User: The target is CutA, a periplasmic divalent cation tolerance protein from Nitrososphaerota. Its sequence, possibly just one domain, is: MKPVIIVSTFPSKQSVTSIAKLLVKKKLVACVNITKISSVYTWEKKIENRDEYLALFKTTKKINQY

The starting binder is a nanobody: EVQLVESGGGLVRAGGSLRLSCAASLRSFNLRIVVPGWFRQDPGKEREFVAAILTKGDDTSYPDSVKGRFTISKDNARNAVYLQMNNLKPEDTAVYYCAVLVLDVETLRFYWYWGQGTQVTVSS

In silico complex, binder last:
């Protein structure tokens, strides 16, 4: 797999920063861009709005070991 | 899809220990578990990160609130992850969730999958 940008969302700033640091430290990703977002979606037949954290992971070749 | 089943929660006195277990099952060959971990949540609050471990190697991450007291471990052959919780304090009371960050190699996306949670209650 070639290095790519992988997108994910996280439930809190604490979680995204902790996981991002782990992946950067082990060189599985070169960097992670993090931003707070508002998400709008349907849950149990209602429109919900929830804050979460978007992360863009810029992977390295080491992600290929997975 | 990934299904996660937690066990090992319960009531314990302060200073005590509990060991949580989580078994994962995957139904798709395109999915790779990259970061098994544990989160916890009080009602009305955000889920708090508690521990993570890389599937490849033994690298771990903990917040300061649990470092030195909690230990995450894994059994890759069984797709299982564990949380040993020692020297428990009343503030550790929460619902604990097993969670895995999964790479889908077809879509090139990370997804979180979550267990149903197990209650841990630490009494004074």
């Amino acid at each position: 797999m070639k290095p790519v940008i992988i997108v994910s969302t996280f439930p809190s700033k604490q979680s995204v920063t902790s996981i991002a640091k782990l992946l950067v430290k082990k060189k599985l990703v070169a960097c992670v861009n993090i931003t707070k977002i508002s998400s709008v979606y349907t849950w149990e037949k209602k429109i919900e709005n929830r804050d979460e954290y978007l992360a863009l992971f810029k992977t390295t070749k080491k992600i290929n070991q997975y | 899809e990934v299904q996660l089943v937690e066990s090992g929660g319960g009531l314990v006195r302060a200073g005590g220990s509990l060991r949580l277990s989580c078994a994962a099952s995957l139904r798709s060959f395109n999915l790779r578990i990259v970061v098994p971990g544990w989160f916890r949540q009080d009602p009305g609050k955000e889920r708090e990160f508690v521990a993570a471990i890389l599937t490849k190697g033994d690298d771990t991450s903990y917040p300061d609130s649990v470092k030195g007291r909690f230990t995450i471990s894994k059994d890759n052959a069984r797709n299982a992850v564990y949380l040993q919780m020692n020297n428990l304090k009343p503030e550790d009371t929460a619902v604990y969730y097993c969670a895995v960050l999964v790479l889908d190699v077809e879509t090139l996306r990370f997804y979180w999958y979550w267990g149903q949670g197990t209650q841990v209650t630490v009494s004074s």

Where does it sit?

Reply: It covers a largely hydrophobic site formed by the target's strand around Ile6 and Phe10, its helix carrying Ile19, Leu22 and Lys26, and its terminal Tyr66. The binder's CDR3 loop lies along the strand, CDR1 and CDR2 reach the helix and Tyr66, and framework residues cover the start of the helix. All structures and binding effects here are computed predictions, not measurements. Numbering is sequential along each chain, with no antibody scheme.

User: What happens with the binder changes D59Q and L101E?

Reply: This candidate scores far below the start and is dropped. In CDR2, Asp59 forms a salt bridge with target Lys26, which neutral glutamine cannot do. In CDR3, Leu101 grazes target Ser8, Phe10 and Ile19, so glutamate probably brings a charge into greasy surroundings. The candidate cannot be placed reliably, so both explanations are inferences.

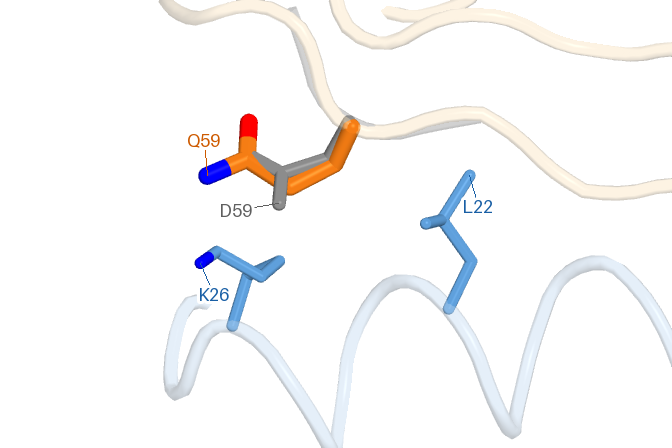
D59Q near target Leu22 and Lys26, overlaid on the earlier pose, with the old side chain gray, the new one orange and target residues blue. These views use one predicted model apiece and draw its polar contacts as dashes; the text follows the consensus of the predictions, so the two can differ.

User: What about T60V with W112N?

Reply: Predicted affinity is about the same, so the starting design stays. CDR2 position 60 only brushes target Leu22 either way. In CDR3, Trp112 rests against target Phe10 and Ile19, while the small, polar asparagine finds no lasting partner. The binder repositions, bringing its Leu101 onto target Ile19 and its Leu103 onto target Ile6, which may compensate.

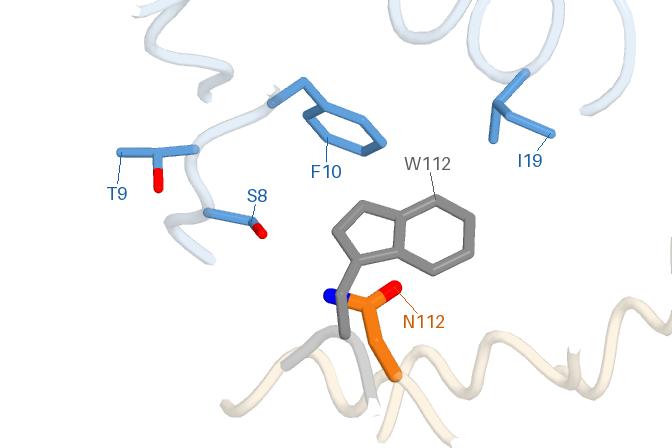
W112N beside target Ser8, Thr9, Phe10 and Ile19.

User: And T60V with L103F?

Reply: The predicted effect is negative, and neither change is kept. Binder Val60 again skims target Leu22. In CDR3, phenylalanine presses against target Ile6 and Ile63, which leucine hardly reaches. However, binder Phe49 loses its backbone hydrogen bond to target Gln14, and binder Leu54 leaves target Leu28. The extra bulk may disturb the fit elsewhere.

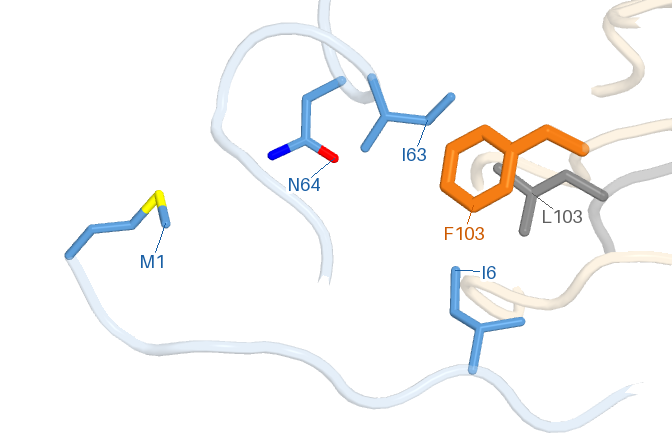
L103F with target Met1, Ile6, Ile63 and Asn64.

User: How does L103F do with R109P?

Reply: It scores below the start and is set aside. Binder Phe103 again meets target Ile6 and Ile63, while proline at CDR3 position 109, like arginine, only grazes target Ile6 and Val7. The contacts do not explain the drop. Both candidates containing L103F fare worse, which casts suspicion on it, though proline could also strain the loop.

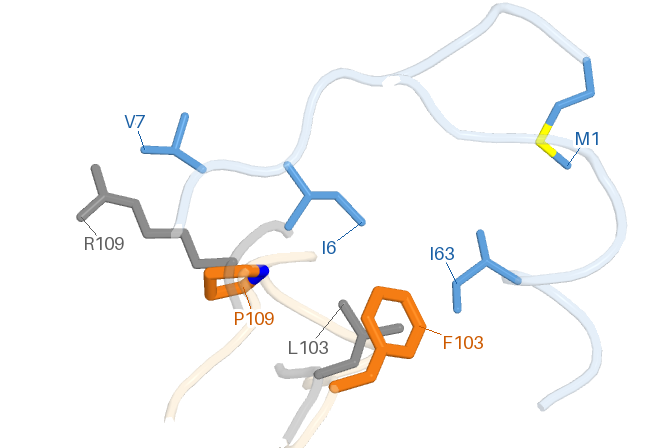
L103F and R109P near target Met1, Ile6, Val7 and Ile63.

User: What do I33G and L54Q do?

Reply: Predicted affinity is much lower, and the start remains the best design so far. Leu54 in CDR2 nestles among target Leu22, Lys26 and Leu28, a mostly nonpolar patch that probably suits glutamine poorly. Ile33 has only a glancing contact with target Tyr66, but glycine could loosen CDR1. No dependable binding arrangement emerges to check either idea.

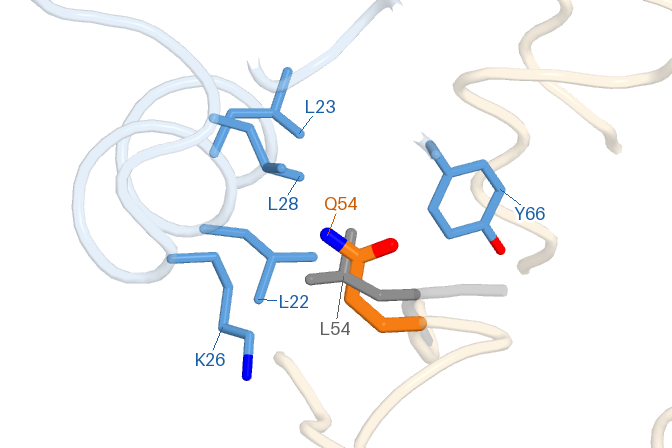
L54Q with target Leu22, Leu23, Lys26, Leu28 and Tyr66.

User: What about K56H and R109V?

Reply: This candidate scores above the start and becomes the best design so far. In CDR2, histidine keeps lysine's contact and backbone hydrogen bond with target Tyr66 but lets go of target Gln65. Binder Val109 stays marginal to target Ile6 and Val7. Binder Thr55 gains a backbone hydrogen bond to target Tyr66, and binder Leu103 and Val105 settle against target Ile63 and Asn64. Valine favors extended backbones and might steady CDR3, but neither change can be credited alone.

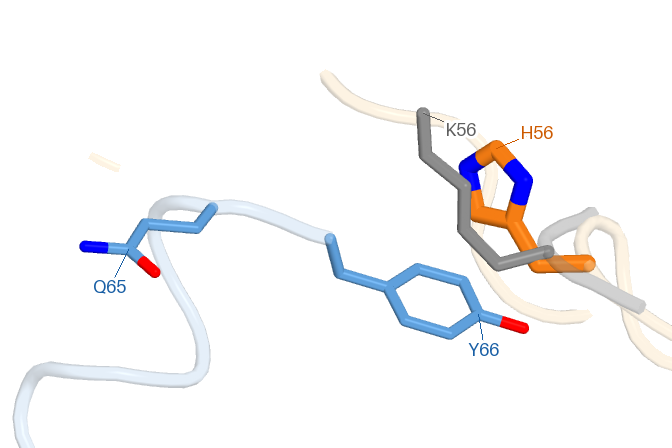
K56H beside target Gln65 and Tyr66.

User: From there, what about H56I and F110M?

Reply: The predicted effect is positive, and both carry forward. Binder Ile56 still leans on target Tyr66, without the hydrogen bond. In CDR3, Met110 preserves phenylalanine's contacts with target Ile6, Ser8 and Phe57, and its backbone still hydrogen-bonds to target Val7 and Ser8. Binder Ala52, Leu54 and Ser61 gain contacts with target Ile19, Leu23 and Leu22, respectively. A slimmer, flexible methionine may let CDR2 settle against the helix.

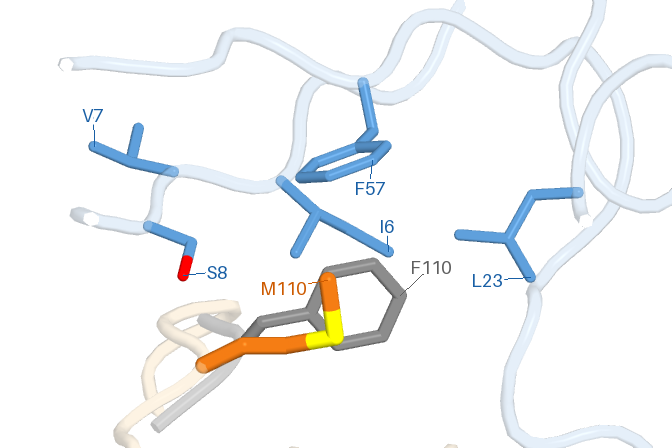
F110M among target Ile6, Val7, Ser8, Leu23 and Phe57.

User: How do R32F and T60I compare?

Reply: They score level with the best design so far and are not adopted. In CDR1, phenylalanine lies against target Asn64, which arginine only skims, but binder Val34 loses target Tyr66, perhaps an even trade. Binder position 60 stays at the fringe of target Leu22 despite its greasier side chain.

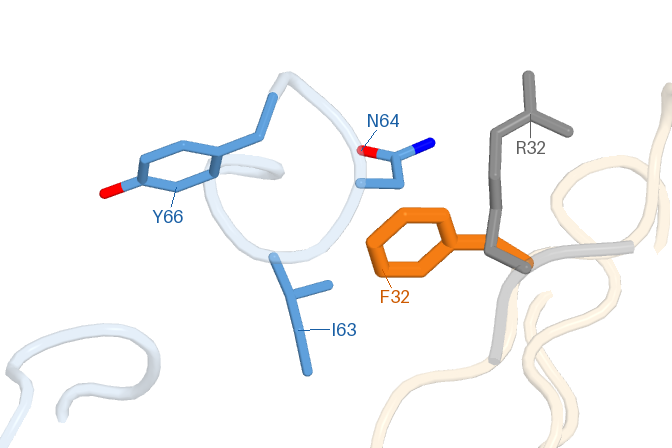
R32F near target Ile63, Asn64 and Tyr66.

User: And R32I with V34L?

Reply: Predicted affinity is lower, so both CDR1 changes are dropped. Binder Ile32 engages target Tyr66 more fully than arginine does, but the longer leucine at 34 moves from that tyrosine to target Ile63. Compact valine may fit this corner better, although the pair does not isolate it.

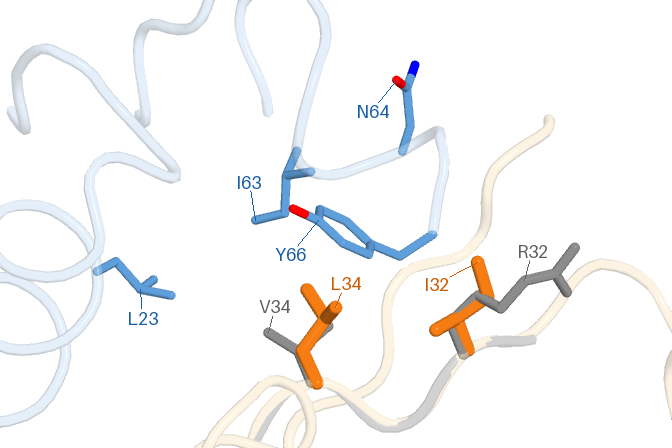
V34L and R32I with target Leu23, Ile63, Asn64 and Tyr66.

User: What comes of V105E and M110L?

Reply: This CDR3 pair has a negative predicted effect and is not kept. Glutamate largely gives up valine's contact with target Asn64. Binder Leu110 retains the backbone hydrogen bonds and target Ile6 and Phe57, but no longer fits snugly against target Ser8. Binder Leu108 also loses its backbone bond with target Val7, so branched leucine may suit the strand less well than methionine.

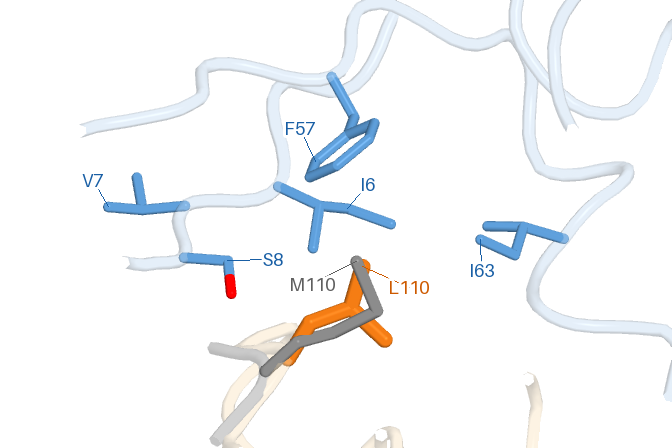
M110L among target Ile6, Val7, Ser8, Phe57 and Ile63.

User: What about A52P and S61I?

Reply: The predicted effect is neutral, and the best design so far stands. In CDR2, proline trades alanine's contact with target Ile19 for target Leu22, which position 61 touches as either serine or isoleucine. Framework Phe49 picks up target Ile19, possibly covering what alanine leaves behind.

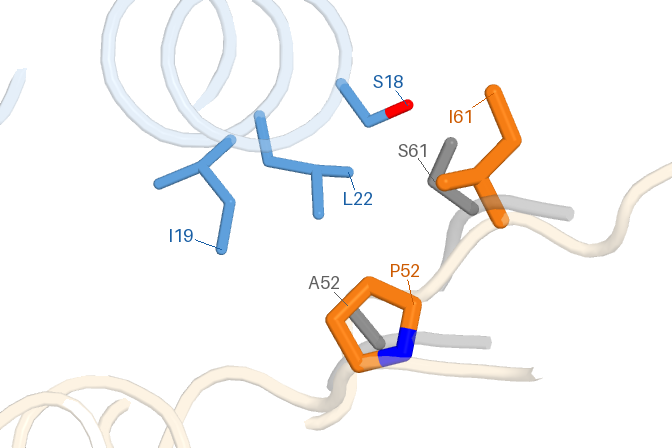
S61I and A52P beside target Ser18, Ile19 and Leu22.

User: And I56T with L108I?

Reply: Predicted affinity is essentially unchanged, and neither is retained. Threonine loses isoleucine's hold on target Tyr66. In CDR3, position 108 moves from target Val4 to Ile6 and Ile63 while keeping its backbone bond with target Val7. Binder Leu103 reaches the tyrosine as binder Val34 leaves it, so gains and losses may cancel.

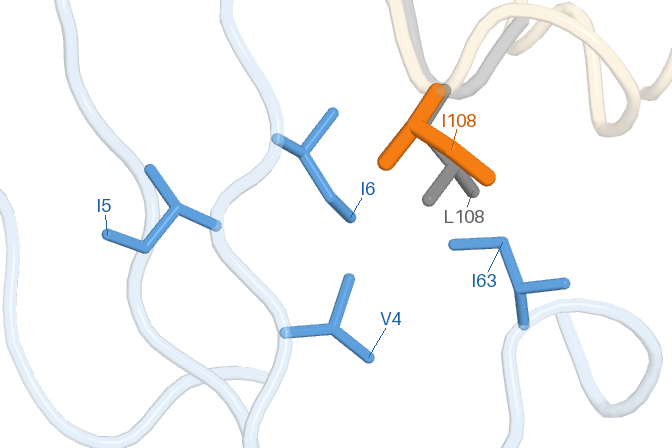
L108I near target Val4, Ile5, Ile6 and Ile63.

User: How do D58S and W112H fare?

Reply: The candidate scores far below the best design so far and is discarded. CDR2 position 58 has no persistent target partner in either form. Binder His112 keeps target Phe10 and adds a hydrogen bond to target Ser8, but loses tryptophan's contact with target Ile19, which binder Val35 also leaves. Uncovering that hydrophobic residue may be costly. Asparagine is tolerated here in an earlier candidate, but with a repositioned binder whose Leu101 covers it.

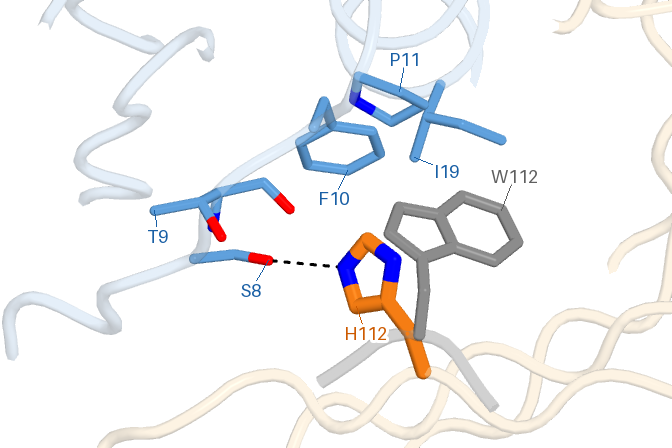
W112H with target Ser8, Thr9, Phe10, Pro11 and Ile19.

User: What about F29S and T107L?

Reply: Predicted affinity is higher, making this the best design so far. Neither position 29 in CDR1 nor 107 in CDR3 touches the target consistently, before or after. Binder Ile56 gains a contact with target Gln65, but the contacts leave the improvement largely unexplained. An indirect effect on loop shape is possible.

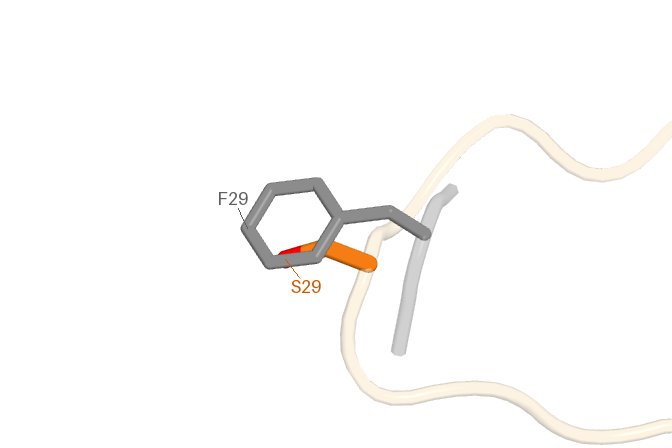
F29S, with no target residue near enough to draw.

User: What do A52I and G57D do on that design?

Reply: Their predicted effect is negative, so both CDR2 changes are left behind. Isoleucine keeps alanine's contact with target Ile19, and aspartate forms a salt bridge with target Lys26, which glycine scarcely reaches. Yet binder Ser61 loses target Leu22. Added bulk or the loss of glycine's flexibility may outweigh the new charge pair.

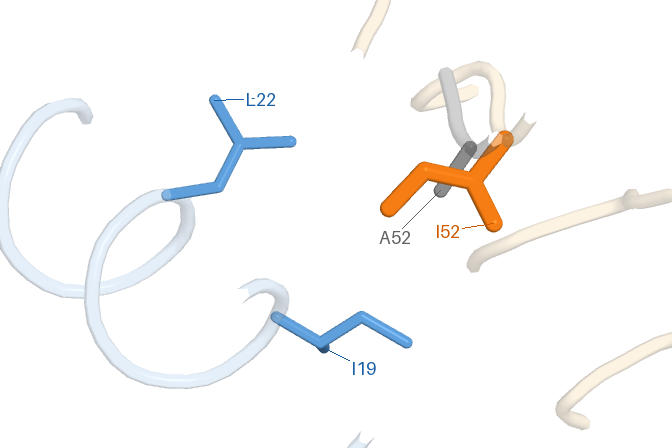
A52I beside target Ile19 and Leu22.

User: And S61G with L101G?

Reply: Predicted affinity is far lower, and the candidate is rejected. Without side chains, binder position 61 nearly loses target Leu22, and position 101 loses target Phe10. Binder Val35, Phe39 and Phe49 also come away from target Ile19, Pro11 and Gln14, respectively. The glycines probably leave gaps and loosen the surrounding interface.

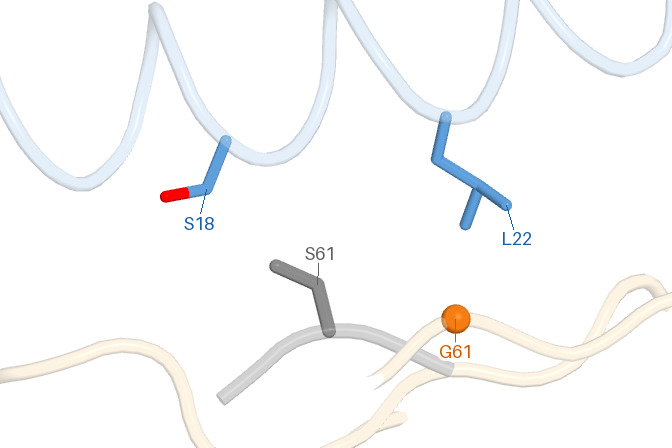
S61G near target Ser18 and Leu22.

User: What about R32L and L108R?

Reply: This pair scores below the best design so far and is dropped. Binder Arg32 now rests on target Tyr66, a contact leucine does not maintain, and binder Ile56 slips off target Gln65. Binder Arg108 keeps the backbone bond with target Val7, though its charge may be unwelcome beside this nonpolar strand.

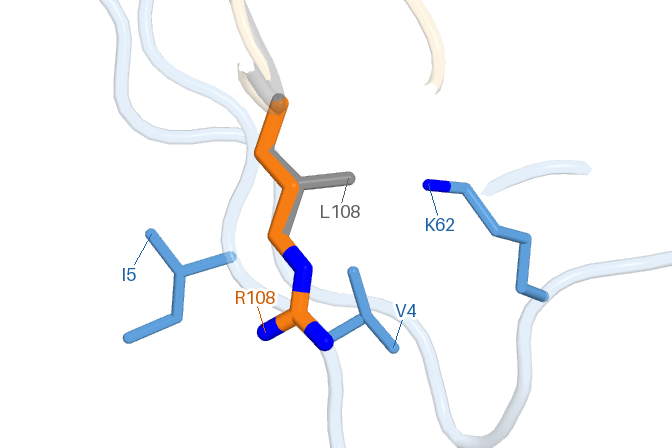
L108R near target Val4, Ile5 and Lys62.

User: How about L54V and L103G?

Reply: The predicted effect is negative, and neither carries forward. Binder Leu54 spans target Leu22, Leu23 and Lys26, whereas the shorter valine reaches only the first. Glycine at binder position 103 gives up target Ile6 and merely skirts target Asn64. Binder Leu108 moves onto target Ile6, but apparently does not make up for the lost hydrophobic surface.

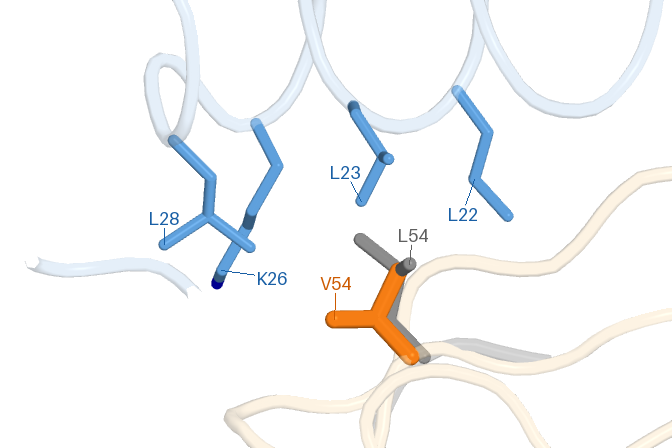
L54V among target Leu22, Leu23, Lys26 and Leu28.

User: What happens with R32G and M110F?

Reply: Predicted affinity is much lower, so neither is kept. Glycine loses most of arginine's contact with target Tyr66. Binder Phe110 keeps the backbone bonds and adds side-chain contacts with target Ser8 and Leu23, yet binder Ala52 and Ser61 separate from target Ile19 and Leu22. Those same helix contacts appear when methionine comes in, suggesting that the ring props CDR2 away, although R32G may share the blame.

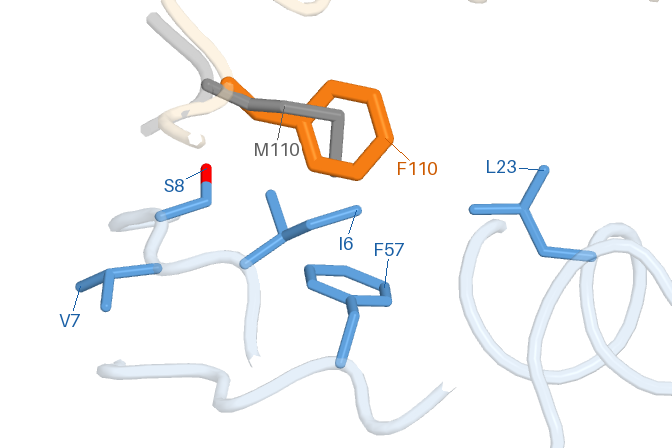
M110F among target Ile6, Val7, Ser8, Leu23 and Phe57.

User: Which design is best overall?

Reply: The one carrying F29S, K56I (by way of histidine), T107L, R109V and F110M. It scores far above the start, with a confidently predicted interface. Its sequence is: EVQLVESGGGLVRAGGSLRLSCAASLRSSNLRIVVPGWFRQDPGKEREFVAAILTIGDDTSYPDSVKGRFTISKDNARNAVYLQMNNLKPEDTAVYYCAVLVLDVELLVMYWYWGQGTQVTVSS

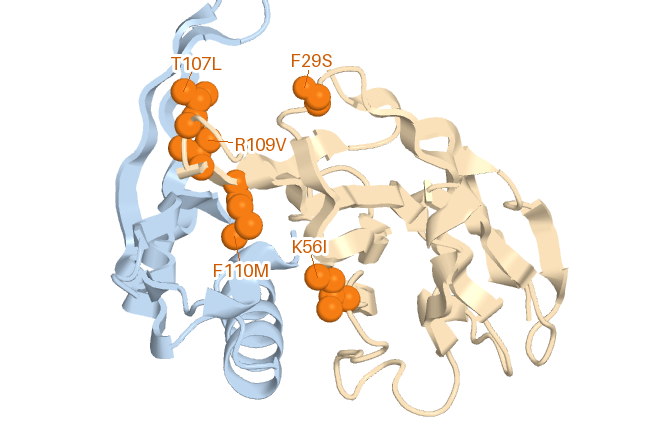
The whole final complex, with the target pale blue, the binder pale orange and side chains that differ from the start as orange spheres.

User: So what does this target want from a binder?

Reply: The predictions favor hydrophobic cover over both its strand and its helix. Along the strand, binder positions 108 and 110 pair their backbones with target Val7, and flexible Met110 fits against target Ile6 and Phe57. Binder Leu101, Leu103 and Trp112 supply nonpolar bulk over target Ile6, Phe10 and Ile19.

On the helix, they favor leucine's reach at binder position 54, with binder Asp59 pairing with target Lys26. Small residues suffice at binder positions 52 and 61, while framework Phe39, Phe49 and Trp114 cover the region from target Pro11 to Ser18. Binder Arg32, Val34 and Ile56 gather around target Tyr66.

The predictions disfavor candidates that put glycine at binder positions 101 or 103, charge at 101 or 108, a shorter or polar residue at 54, histidine at 112, or phenylalanine at 103 or 110. Because the changes come in pairs, each of these preferences is an inference. Above all, avoid gaining a local contact at the expense of the fit across the rest of the site.